Researcher: The target is AlkR, a helix-turn-helix transcriptional regulator from Actinomycetes, possibly just one domain of it. Its site is mostly helical, with a cluster of glutamates alongside aromatic side chains.

The target sequence is: MSRRSFARHFRSATGTSPHAWLRDQRLSLAEELLETTGLSIEQIATRVGYRHAAILREQFAARRGVSPSAYRRTFRRA

The starting antibody Fv is: VH: EVQLVQSGAEVKKPGESLKISCKGSGYTFTNYNIGWVRQMPGKGLEWMGFIRTYIGSTNYAPSFQGQVTISADKSISTAYLQWSSLKASDTAMYYCARLTISRERRVYDSWGQGTLVTVSS VL: DIQMTQSPSSLSASVGDRVTITCRASQSIDSYLAWYQQKPGKAPKLLIYAASSLQSGVPSRFSGSGSGTDFTLTISSLQPEDFATYYCQQLLGYPKTFGQGTKVEIK

The predicted pose of the binder on its target:
Amino acid sequence: MSRRSFARHFRSATGTSPHAWLRDQRLSLAEELLETTGLSIEQIATRVGYRHAAILREQFAARRGVSPSAYRRTFRRA
Amino acid sequence: EVQLVQSGAEVKKPGESLKISCKGSGYTFTNYNIGWVRQMPGKGLEWMGFIRTYIGSTNYAPSFQGQVTISADKSISTAYLQWSSLKASDTAMYYCARLTISRERRVYDSWGQGTLVTVSS
Amino acid sequence: DIQMTQSPSSLSASVGDRVTITCRASQSIDSYLAWYQQKPGKAPKLLIYAASSLQSGVPSRFSGSGSGTDFTLTISSLQPEDFATYYCQQLLGYPKTFGQGTKVEIK
């Protein structure tokens, strides 16, 4: 299957590009880890597939409108 | 005390749009996520999806992706479930529930009273 | 998707009986499993979280056990108010799937 054919089938099935889908999956996992763990931002970045915490901070701020640390602070610990 | 109060029962025709609501009180709304659960008449509970109320990101179960829209207005502590075009098969009870997630506790610990949606010709 | 299978689908028991309901996950969910009770016309009520932890205000006759893929809800001495349908839910992955439910009838 060619890249072009794959991308077309992927968009038809999911409504988004493979690249945008992967980015959203990484951010969704990061959001869950921010909510459920005490891992550092760097540990989360590595866990979800970013090389550096700075990349996670950039992507999270761009797509979510707040920093990862600010998001974490809004949650009450159980 | 924590409460989730849902909008009232709806009787609709196929093809009509609908937006039902779930208002949280007794807690800081943006500190918790809101999930939606369908229960068809005589059937079990089906997880539809949820919204992260602070940032607005959503996850849907595959069978509901593209079929409904989950949203929230955090300025009024309210989550929404919305159809653009109802079908008779959308007839069901719809619950909202508050999701608590931490290392030790992942659970829907507070539930709305339910909104009955009836879709018939 | 992680599928949750409950057994049995329904059961009849007498007041005072010990009742056991099982829930099996299609893959390991560690201990991210909740049990809910639902009475007719009412919203579900949380009983057990983290597979075995009793929610505040829930009678001690309810208990949960298990980890990985196999989980059990036990009612040690069934009471008339325990007539309900019981659901498990996994909370590890997306979607956060429920079991199909177990209806407990008092006979």

Modeller: Every structure and binding outcome here is computed, and none is measured. H: and L: mark the binder's heavy and light chains, each numbered sequentially, and target residues have no prefix.

At the start, H:Arg52 forms salt bridges with Glu31 and Glu35, and H:Arg106 with Glu32. H:Asn33 hydrogen-bonds to Glu35, and H:Ser57 to Glu31. H:Tyr54 and H:Ile55 lie against Tyr71, H:Ile101 against Thr36, and L:Tyr94 against Glu32. Each mutant is compared with its parent, the best design so far.

Researcher: What's arginine in place of H:Ile101 likely to do to binding?

Modeller: Likely nothing, so the parent stays. In CDR-H3, isoleucine rests on Thr36, whereas arginine hydrogen-bonds to Thr74 and lies against Phe75. The longer, polar side chain seems to make an even trade.

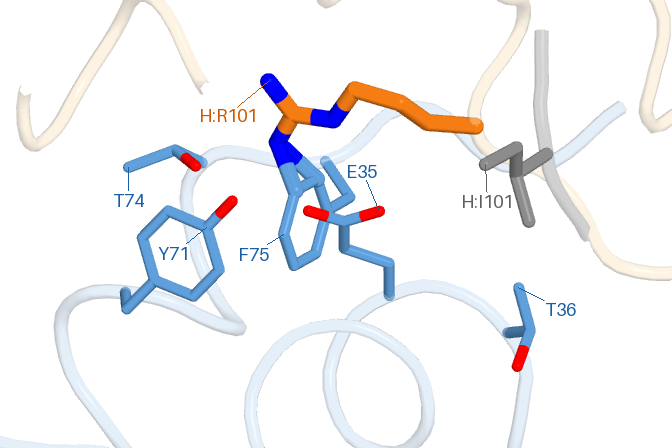
Arginine (orange) in place of H:Ile101 (gray), with target residues including Thr36, Thr74 and Phe75 in blue. These views use one predicted model apiece and draw its polar contacts as dashes; a bond that most other predictions lack is treated as absent in the text.

Researcher: Does proline in place of H:Ser102 weaken or strengthen the association?

Modeller: It is predicted to strengthen it, and this mutant becomes the parent. Serine grazes Glu35 and Thr36, and proline only brushes Phe75, but its CDR-H3 neighbours rearrange. H:Ile101 moves from Thr36 to Phe75, H:Arg103 settles on Thr36, and H:Arg106 gains a salt bridge with Glu35. Proline's restricted backbone may hold the loop in a more suitable shape.

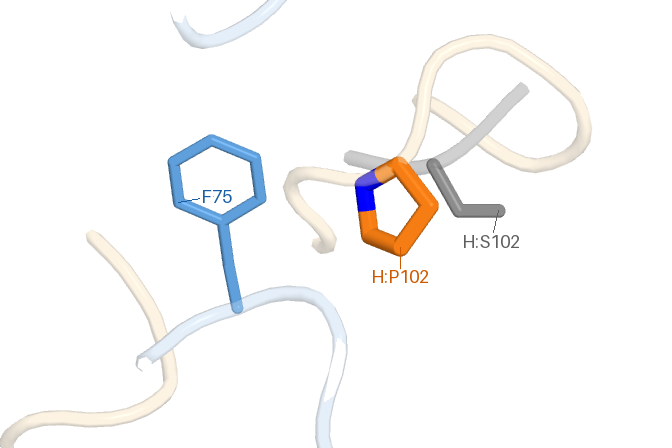
Proline in place of H:Ser102 near target Phe75, with the parent laid onto the mutant's pose.

Researcher: Give a verdict on lysine in place of H:Tyr54: tighter, looser or the same?

Modeller: About the same in the prediction, so tyrosine stays. Both side chains reach from CDR-H2 to Tyr71 and Thr74, though lysine gives up Val66. Its aliphatic stem can apparently stand in for the ring.

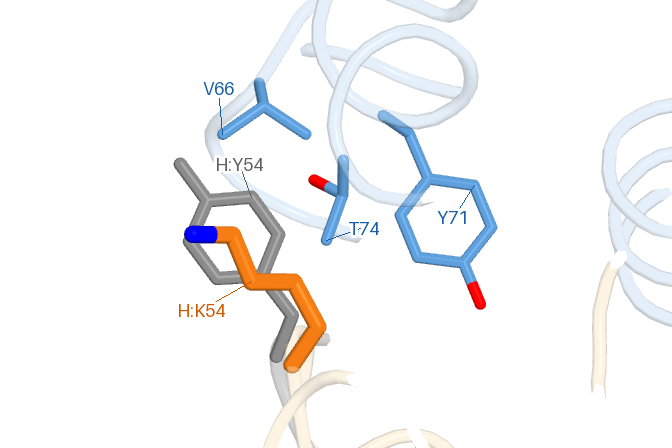
Lysine in place of H:Tyr54, with target Val66, Tyr71 and Thr74.

Researcher: Would histidine in place of both H:Arg52 and L:Tyr94, with leucine in place of H:Ile101, be a step backward?

Modeller: Yes, predicted binding worsens greatly. In the parent, H:Arg52 of CDR-H2 pairs with Glu31, Glu32 and Glu35, H:Ile101 meets Glu35 and Phe75, and L:Tyr94 hydrogen-bonds to Glu32. The mutant cannot be placed reliably. A shorter, mostly neutral histidine probably serves the glutamates poorly, though the replacements' effects cannot be separated.

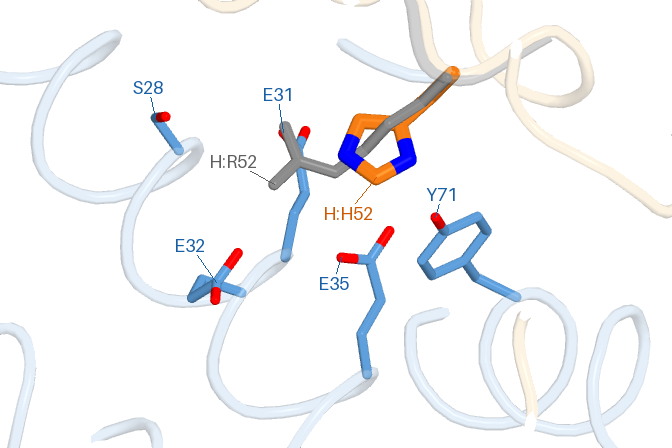
Histidine in place of H:Arg52, laid onto the parent's pose, with target Glu31, Glu32 and Glu35.

Researcher: Should proline in place of L:Tyr94 go into affinity maturation?

Modeller: Yes, it is predicted to boost binding, and it joins the parent. This CDR-L3 position loses its hydrogen bond to Glu32 but still rests against it. Meanwhile L:Tyr32 in CDR-L1 gains a hydrogen bond to the Thr36 backbone. The compact proline may let the light chain sit more favorably.

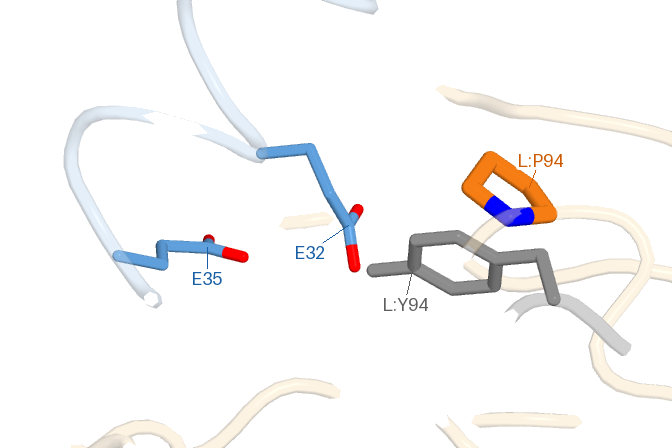
Proline in place of L:Tyr94, with target Glu32 and Glu35.

Researcher: Is the mutant with glutamine in place of H:Asn33, valine in place of H:Arg52 and alanine in place of L:Pro94 a poorer binder?

Modeller: Yes, far poorer as modelled, with no dependable bound structure. The replacements alter the CDR-H1 hydrogen-bond partner of Glu35, remove the arginine amid the glutamates, and take the proline off Glu32. Valine cannot form salt bridges, which is a plausible cause, but the others may contribute.

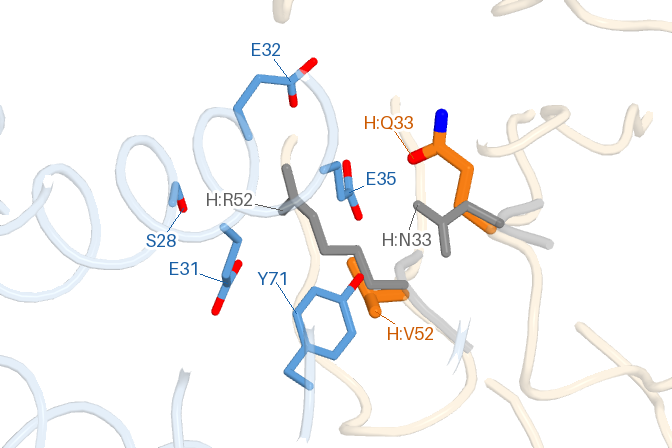
Valine in place of H:Arg52 and glutamine in place of H:Asn33, laid onto the parent's pose, with target Glu31, Glu32 and Glu35.

Researcher: What are arginine in place of H:Asn31, methionine in place of H:Phe50 and glutamate in place of H:Arg106 likely to do?

Modeller: They are expected to diminish binding sharply, and the mutant's position is uncertain. In the parent, H:Asn31 only skims Thr74 and Phe75, and H:Phe50 skims Glu32, while H:Arg106 forms salt bridges with Glu32 and Glu35. Reversing that CDR-H3 charge probably brings repulsion, although no mutant isolates it.

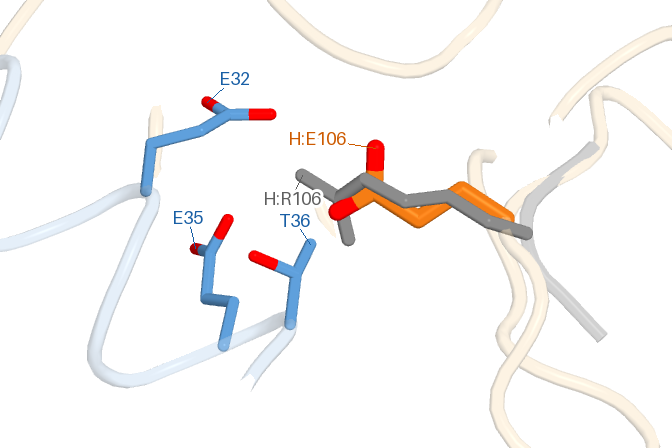
Glutamate in place of H:Arg106, laid onto the parent's pose, with target Glu32, Glu35 and Thr36.

Researcher: Do proline in place of H:Arg52, phenylalanine in place of L:Leu92 and arginine in place of L:Pro94 weaken or strengthen the association?

Modeller: They weaken it greatly in the prediction, and no clear binding mode emerges. The heavy chain's arginine again leaves the glutamates, while larger side chains replace CDR-L3 residues that brush or rest on Glu32. A new arginine on the light chain does not rescue this combination.

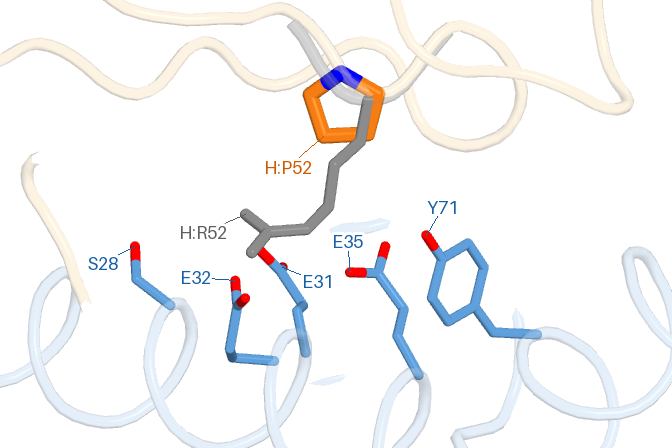
Proline in place of H:Arg52, laid onto the parent's pose, with target Glu31, Glu32 and Glu35.

Researcher: Your verdict on histidine in place of H:Arg103: tighter, looser or the same?

Modeller: Much looser, as computed. This CDR-H3 arginine lies along Thr36 and Thr37, despite the like charge of Arg76 nearby. With histidine the binder shifts, and the new residue sits against Arg63, hydrogen-bonding to its backbone. H:Arg106 loses its salt bridge to Glu35, and L:Tyr32 its bond to Thr36. The arginine may therefore help keep the binder in register.

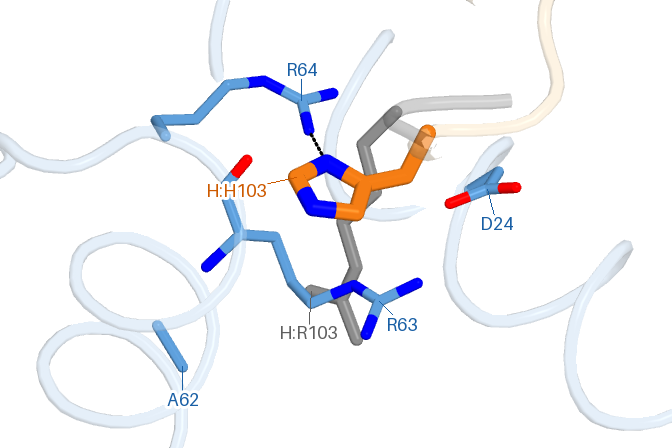
Histidine in place of H:Arg103, with the parent laid onto the mutant's pose, near target Ala62, Arg63 and Arg64.

Researcher: Would lysine in place of H:Tyr54, valine in place of H:Ile101 and isoleucine in place of L:Tyr32 be a step backward?

Modeller: No, a large predicted step forward, and all three pass into the parent. Lysine keeps Tyr71 and Thr74, valine keeps Glu35 and Phe75, and H:Pro102 now presses on Phe75. L:Ile32 gives up the Thr36 hydrogen bond and finds no lasting partner. The smaller valine may let CDR-H3 approach more closely, but the contacts hardly explain so large a gain, and no single replacement can take the credit.

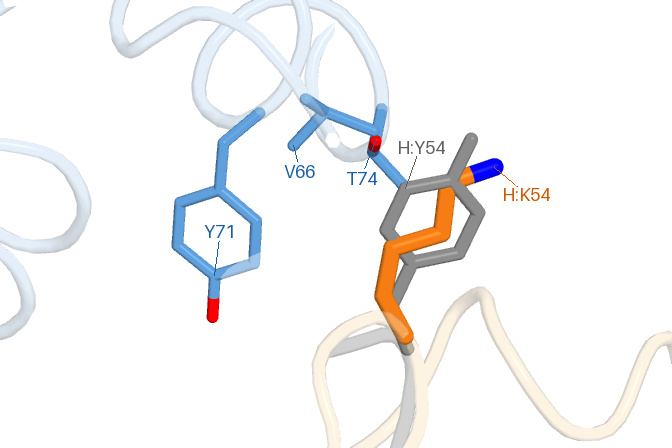
Lysine in place of H:Tyr54, beside target Val66, Tyr71 and Thr74.

Researcher: Should tyrosine in place of H:Arg52, with tryptophan in place of both H:Lys54 and H:Ile55, go into affinity maturation?

Modeller: No, they severely undermine modelled binding, leaving no trustworthy pose. Besides losing the arginine's salt bridges, CDR-H2 must fit bulky rings where lysine meets Tyr71 and Thr74 and where isoleucine nestles among Glu31, Arg64 and Tyr71. Lost charge and crowding could both matter.

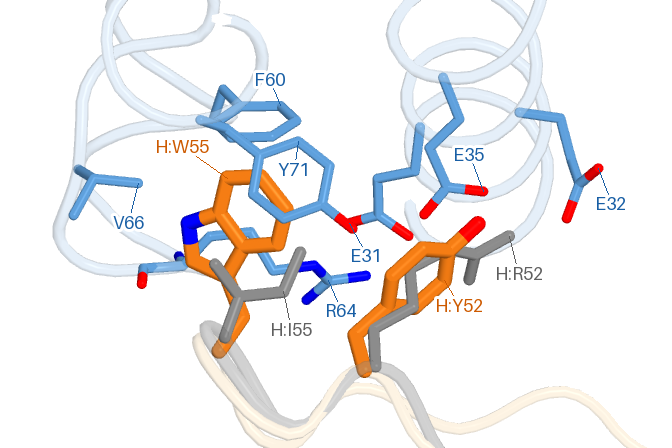
Tyrosine in place of H:Arg52 and tryptophan in place of H:Ile55, laid onto the parent's pose, with target Glu31, Glu35, Arg64 and Tyr71.

Researcher: Do tyrosine in place of H:Phe50, lysine in place of H:Arg52 and threonine in place of L:Leu92 make a poorer binder?

Modeller: Yes, a much poorer one is predicted, with its placement unresolved. H:Phe50 and L:Leu92 make only glancing contact around Glu32, so suspicion falls on lysine. It keeps the charge but lacks arginine's broad guanidinium group for engaging neighbouring glutamates together. The accompanying replacements leave that unproven.

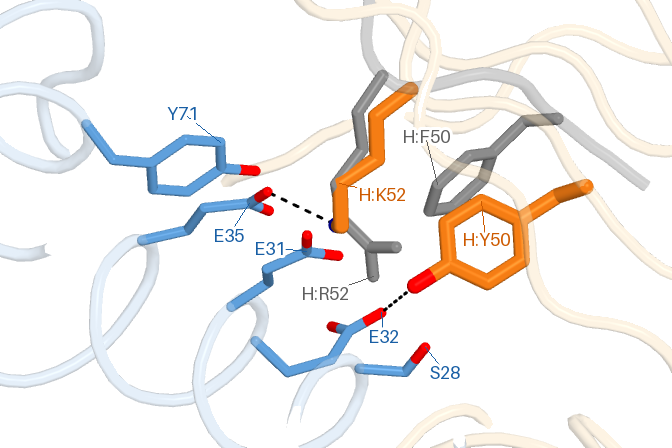
Lysine in place of H:Arg52 and tyrosine in place of H:Phe50, with target Glu31, Glu32 and Glu35.

Researcher: What are phenylalanine in place of H:Ser57, leucine in place of L:Gly93 and alanine in place of L:Pro94 likely to do?

Modeller: They are expected to diminish binding greatly, with no convincing complex. The CDR-H2 serine hydrogen-bonds to Glu31 and touches Arg64, and phenylalanine has no hydroxyl to offer. Replacing the glycine and proline beside Glu32 may also reshape CDR-L3. Either loop could be responsible.

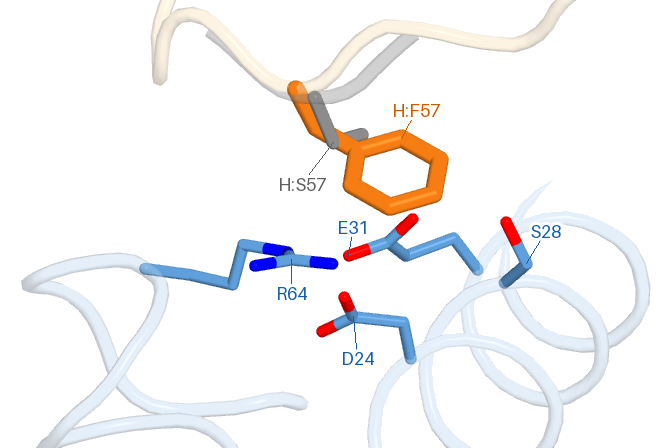
Phenylalanine in place of H:Ser57, laid onto the parent's pose, with target Ser28, Glu31 and Arg64.

Researcher: Does phenylalanine in place of both H:Asn33 and H:Val101, with arginine in place of H:Ile55, weaken or strengthen the association?

Modeller: It weakens the computed association sharply, and the new contacts cannot be assigned. Asparagine's hydrogen bond to Glu35 becomes impossible, a large ring replaces the valine against Glu35 and Phe75, and a positive charge replaces the isoleucine beside Arg64. Any of these might hurt.

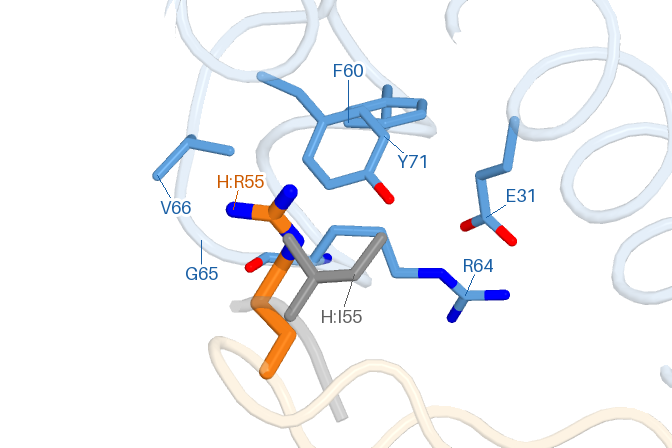
Arginine in place of H:Ile55, laid onto the parent's pose, with target Glu31, Arg64 and Tyr71.

Researcher: And leucine in place of H:Val101: tighter, looser or the same?

Modeller: Far looser, by prediction. Valine touches Glu35 and Phe75, whereas leucine keeps only Phe75, and H:Pro102 loses its hold on that ring. Leucine is longer and branches farther from the backbone, which may disturb the loop's fit.

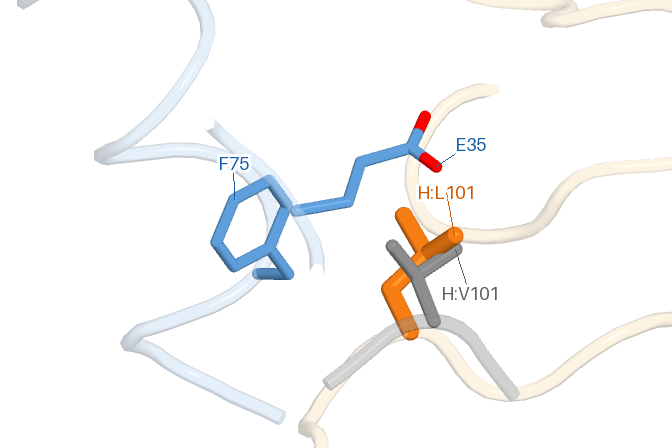
Leucine in place of H:Val101, with target Glu35 and Phe75.

Researcher: Would valine in place of H:Pro102 be a step backward?

Modeller: Yes, modelled binding worsens greatly. Proline lies against Phe75, while valine merely grazes Glu35. Since both serine and valine fare worse here, proline's ring and backbone constraint seem to matter more than hydrophobicity alone.

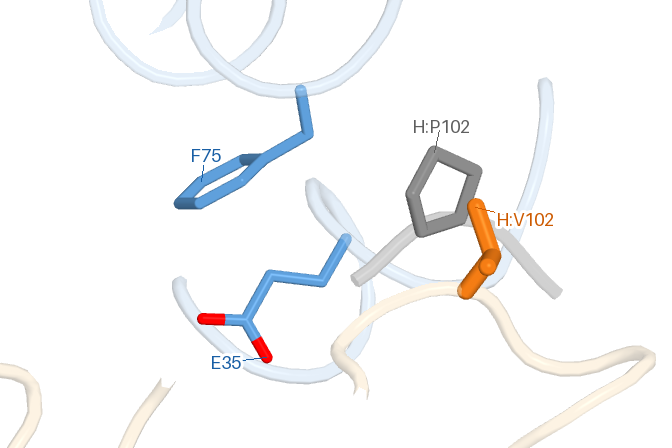
Valine in place of H:Pro102, with target Glu35 and Phe75.

Researcher: Should phenylalanine in place of H:Val101, by itself, go into affinity maturation?

Modeller: No, it is predicted to undermine binding badly. Like valine, it meets Glu35 and Phe75, so the contacts don't explain the loss. Rigid bulk may fit poorly, whereas the arginine tolerated in an earlier parent can bend toward Thr74.

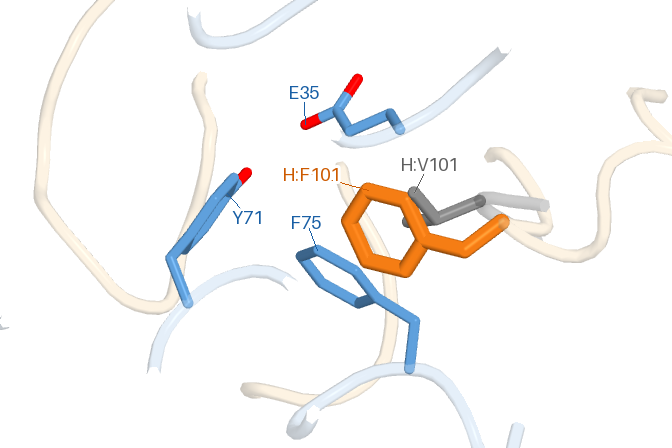
Phenylalanine in place of H:Val101, with target Glu35, Tyr71 and Phe75.

Researcher: Does arginine in place of H:Ile55, by itself, make a poorer binder?

Modeller: Yes, far poorer in the prediction, with no reliable position on the target. Isoleucine fits among Glu31, Arg64 and Tyr71. Arginine probably spoils that nonpolar packing and is repelled by Arg64, even with a glutamate nearby.

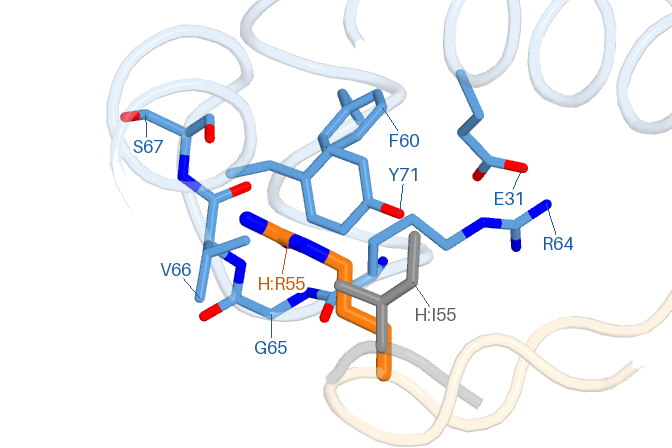
Arginine in place of H:Ile55, laid onto the parent's pose, with target Glu31, Arg64, Val66 and Tyr71.

Researcher: Which design is best overall?

Modeller: The one carrying H:Lys54, H:Val101, H:Pro102, L:Ile32 and L:Pro94. It is predicted to bind far better than the starting design, with moderate confidence in its interface.

Its sequence is: VH: EVQLVQSGAEVKKPGESLKISCKGSGYTFTNYNIGWVRQMPGKGLEWMGFIRTKIGSTNYAPSFQGQVTISADKSISTAYLQWSSLKASDTAMYYCARLTVPRERRVYDSWGQGTLVTVSS VL: DIQMTQSPSSLSASVGDRVTITCRASQSIDSILAWYQQKPGKAPKLLIYAASSLQSGVPSRFSGSGSGTDFTLTISSLQPEDFATYYCQQLLGPPKTFGQGTKVEIK

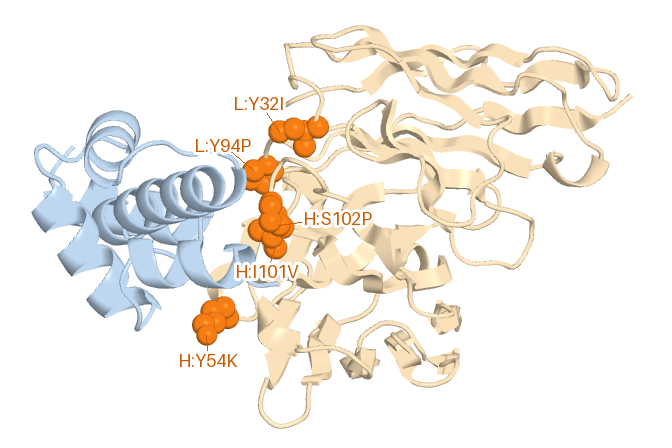
The final complex, with the target pale blue, the binder pale orange and side chains that differ from the start as orange spheres.

Researcher: What does this target want from a binder?

Modeller: The predictions favor positive charges and hydrogen-bond donors facing Glu31, Glu32 and Glu35. H:Arg52, H:Arg106 and L:Lys96 supply the salt bridges, H:Asn33 and H:Ser57 add hydrogen bonds, and H:Asn59 bonds to nearby Ser28. Every mutant lacking H:Arg52 or H:Arg106 fares far worse, though each also carries other replacements.

Around that acidic patch, they favor nonpolar H:Ile55 by Arg64 and Tyr71, compact H:Val101 and H:Pro102 against Phe75, long H:Arg103 along Thr36, and L:Pro94 on Glu32. Either tyrosine or lysine serves at H:54.

They argue against removing or reversing the charges that face the glutamates, and against arginine at H:55, leucine or phenylalanine at H:101, histidine at H:103, or giving up the proline at H:102.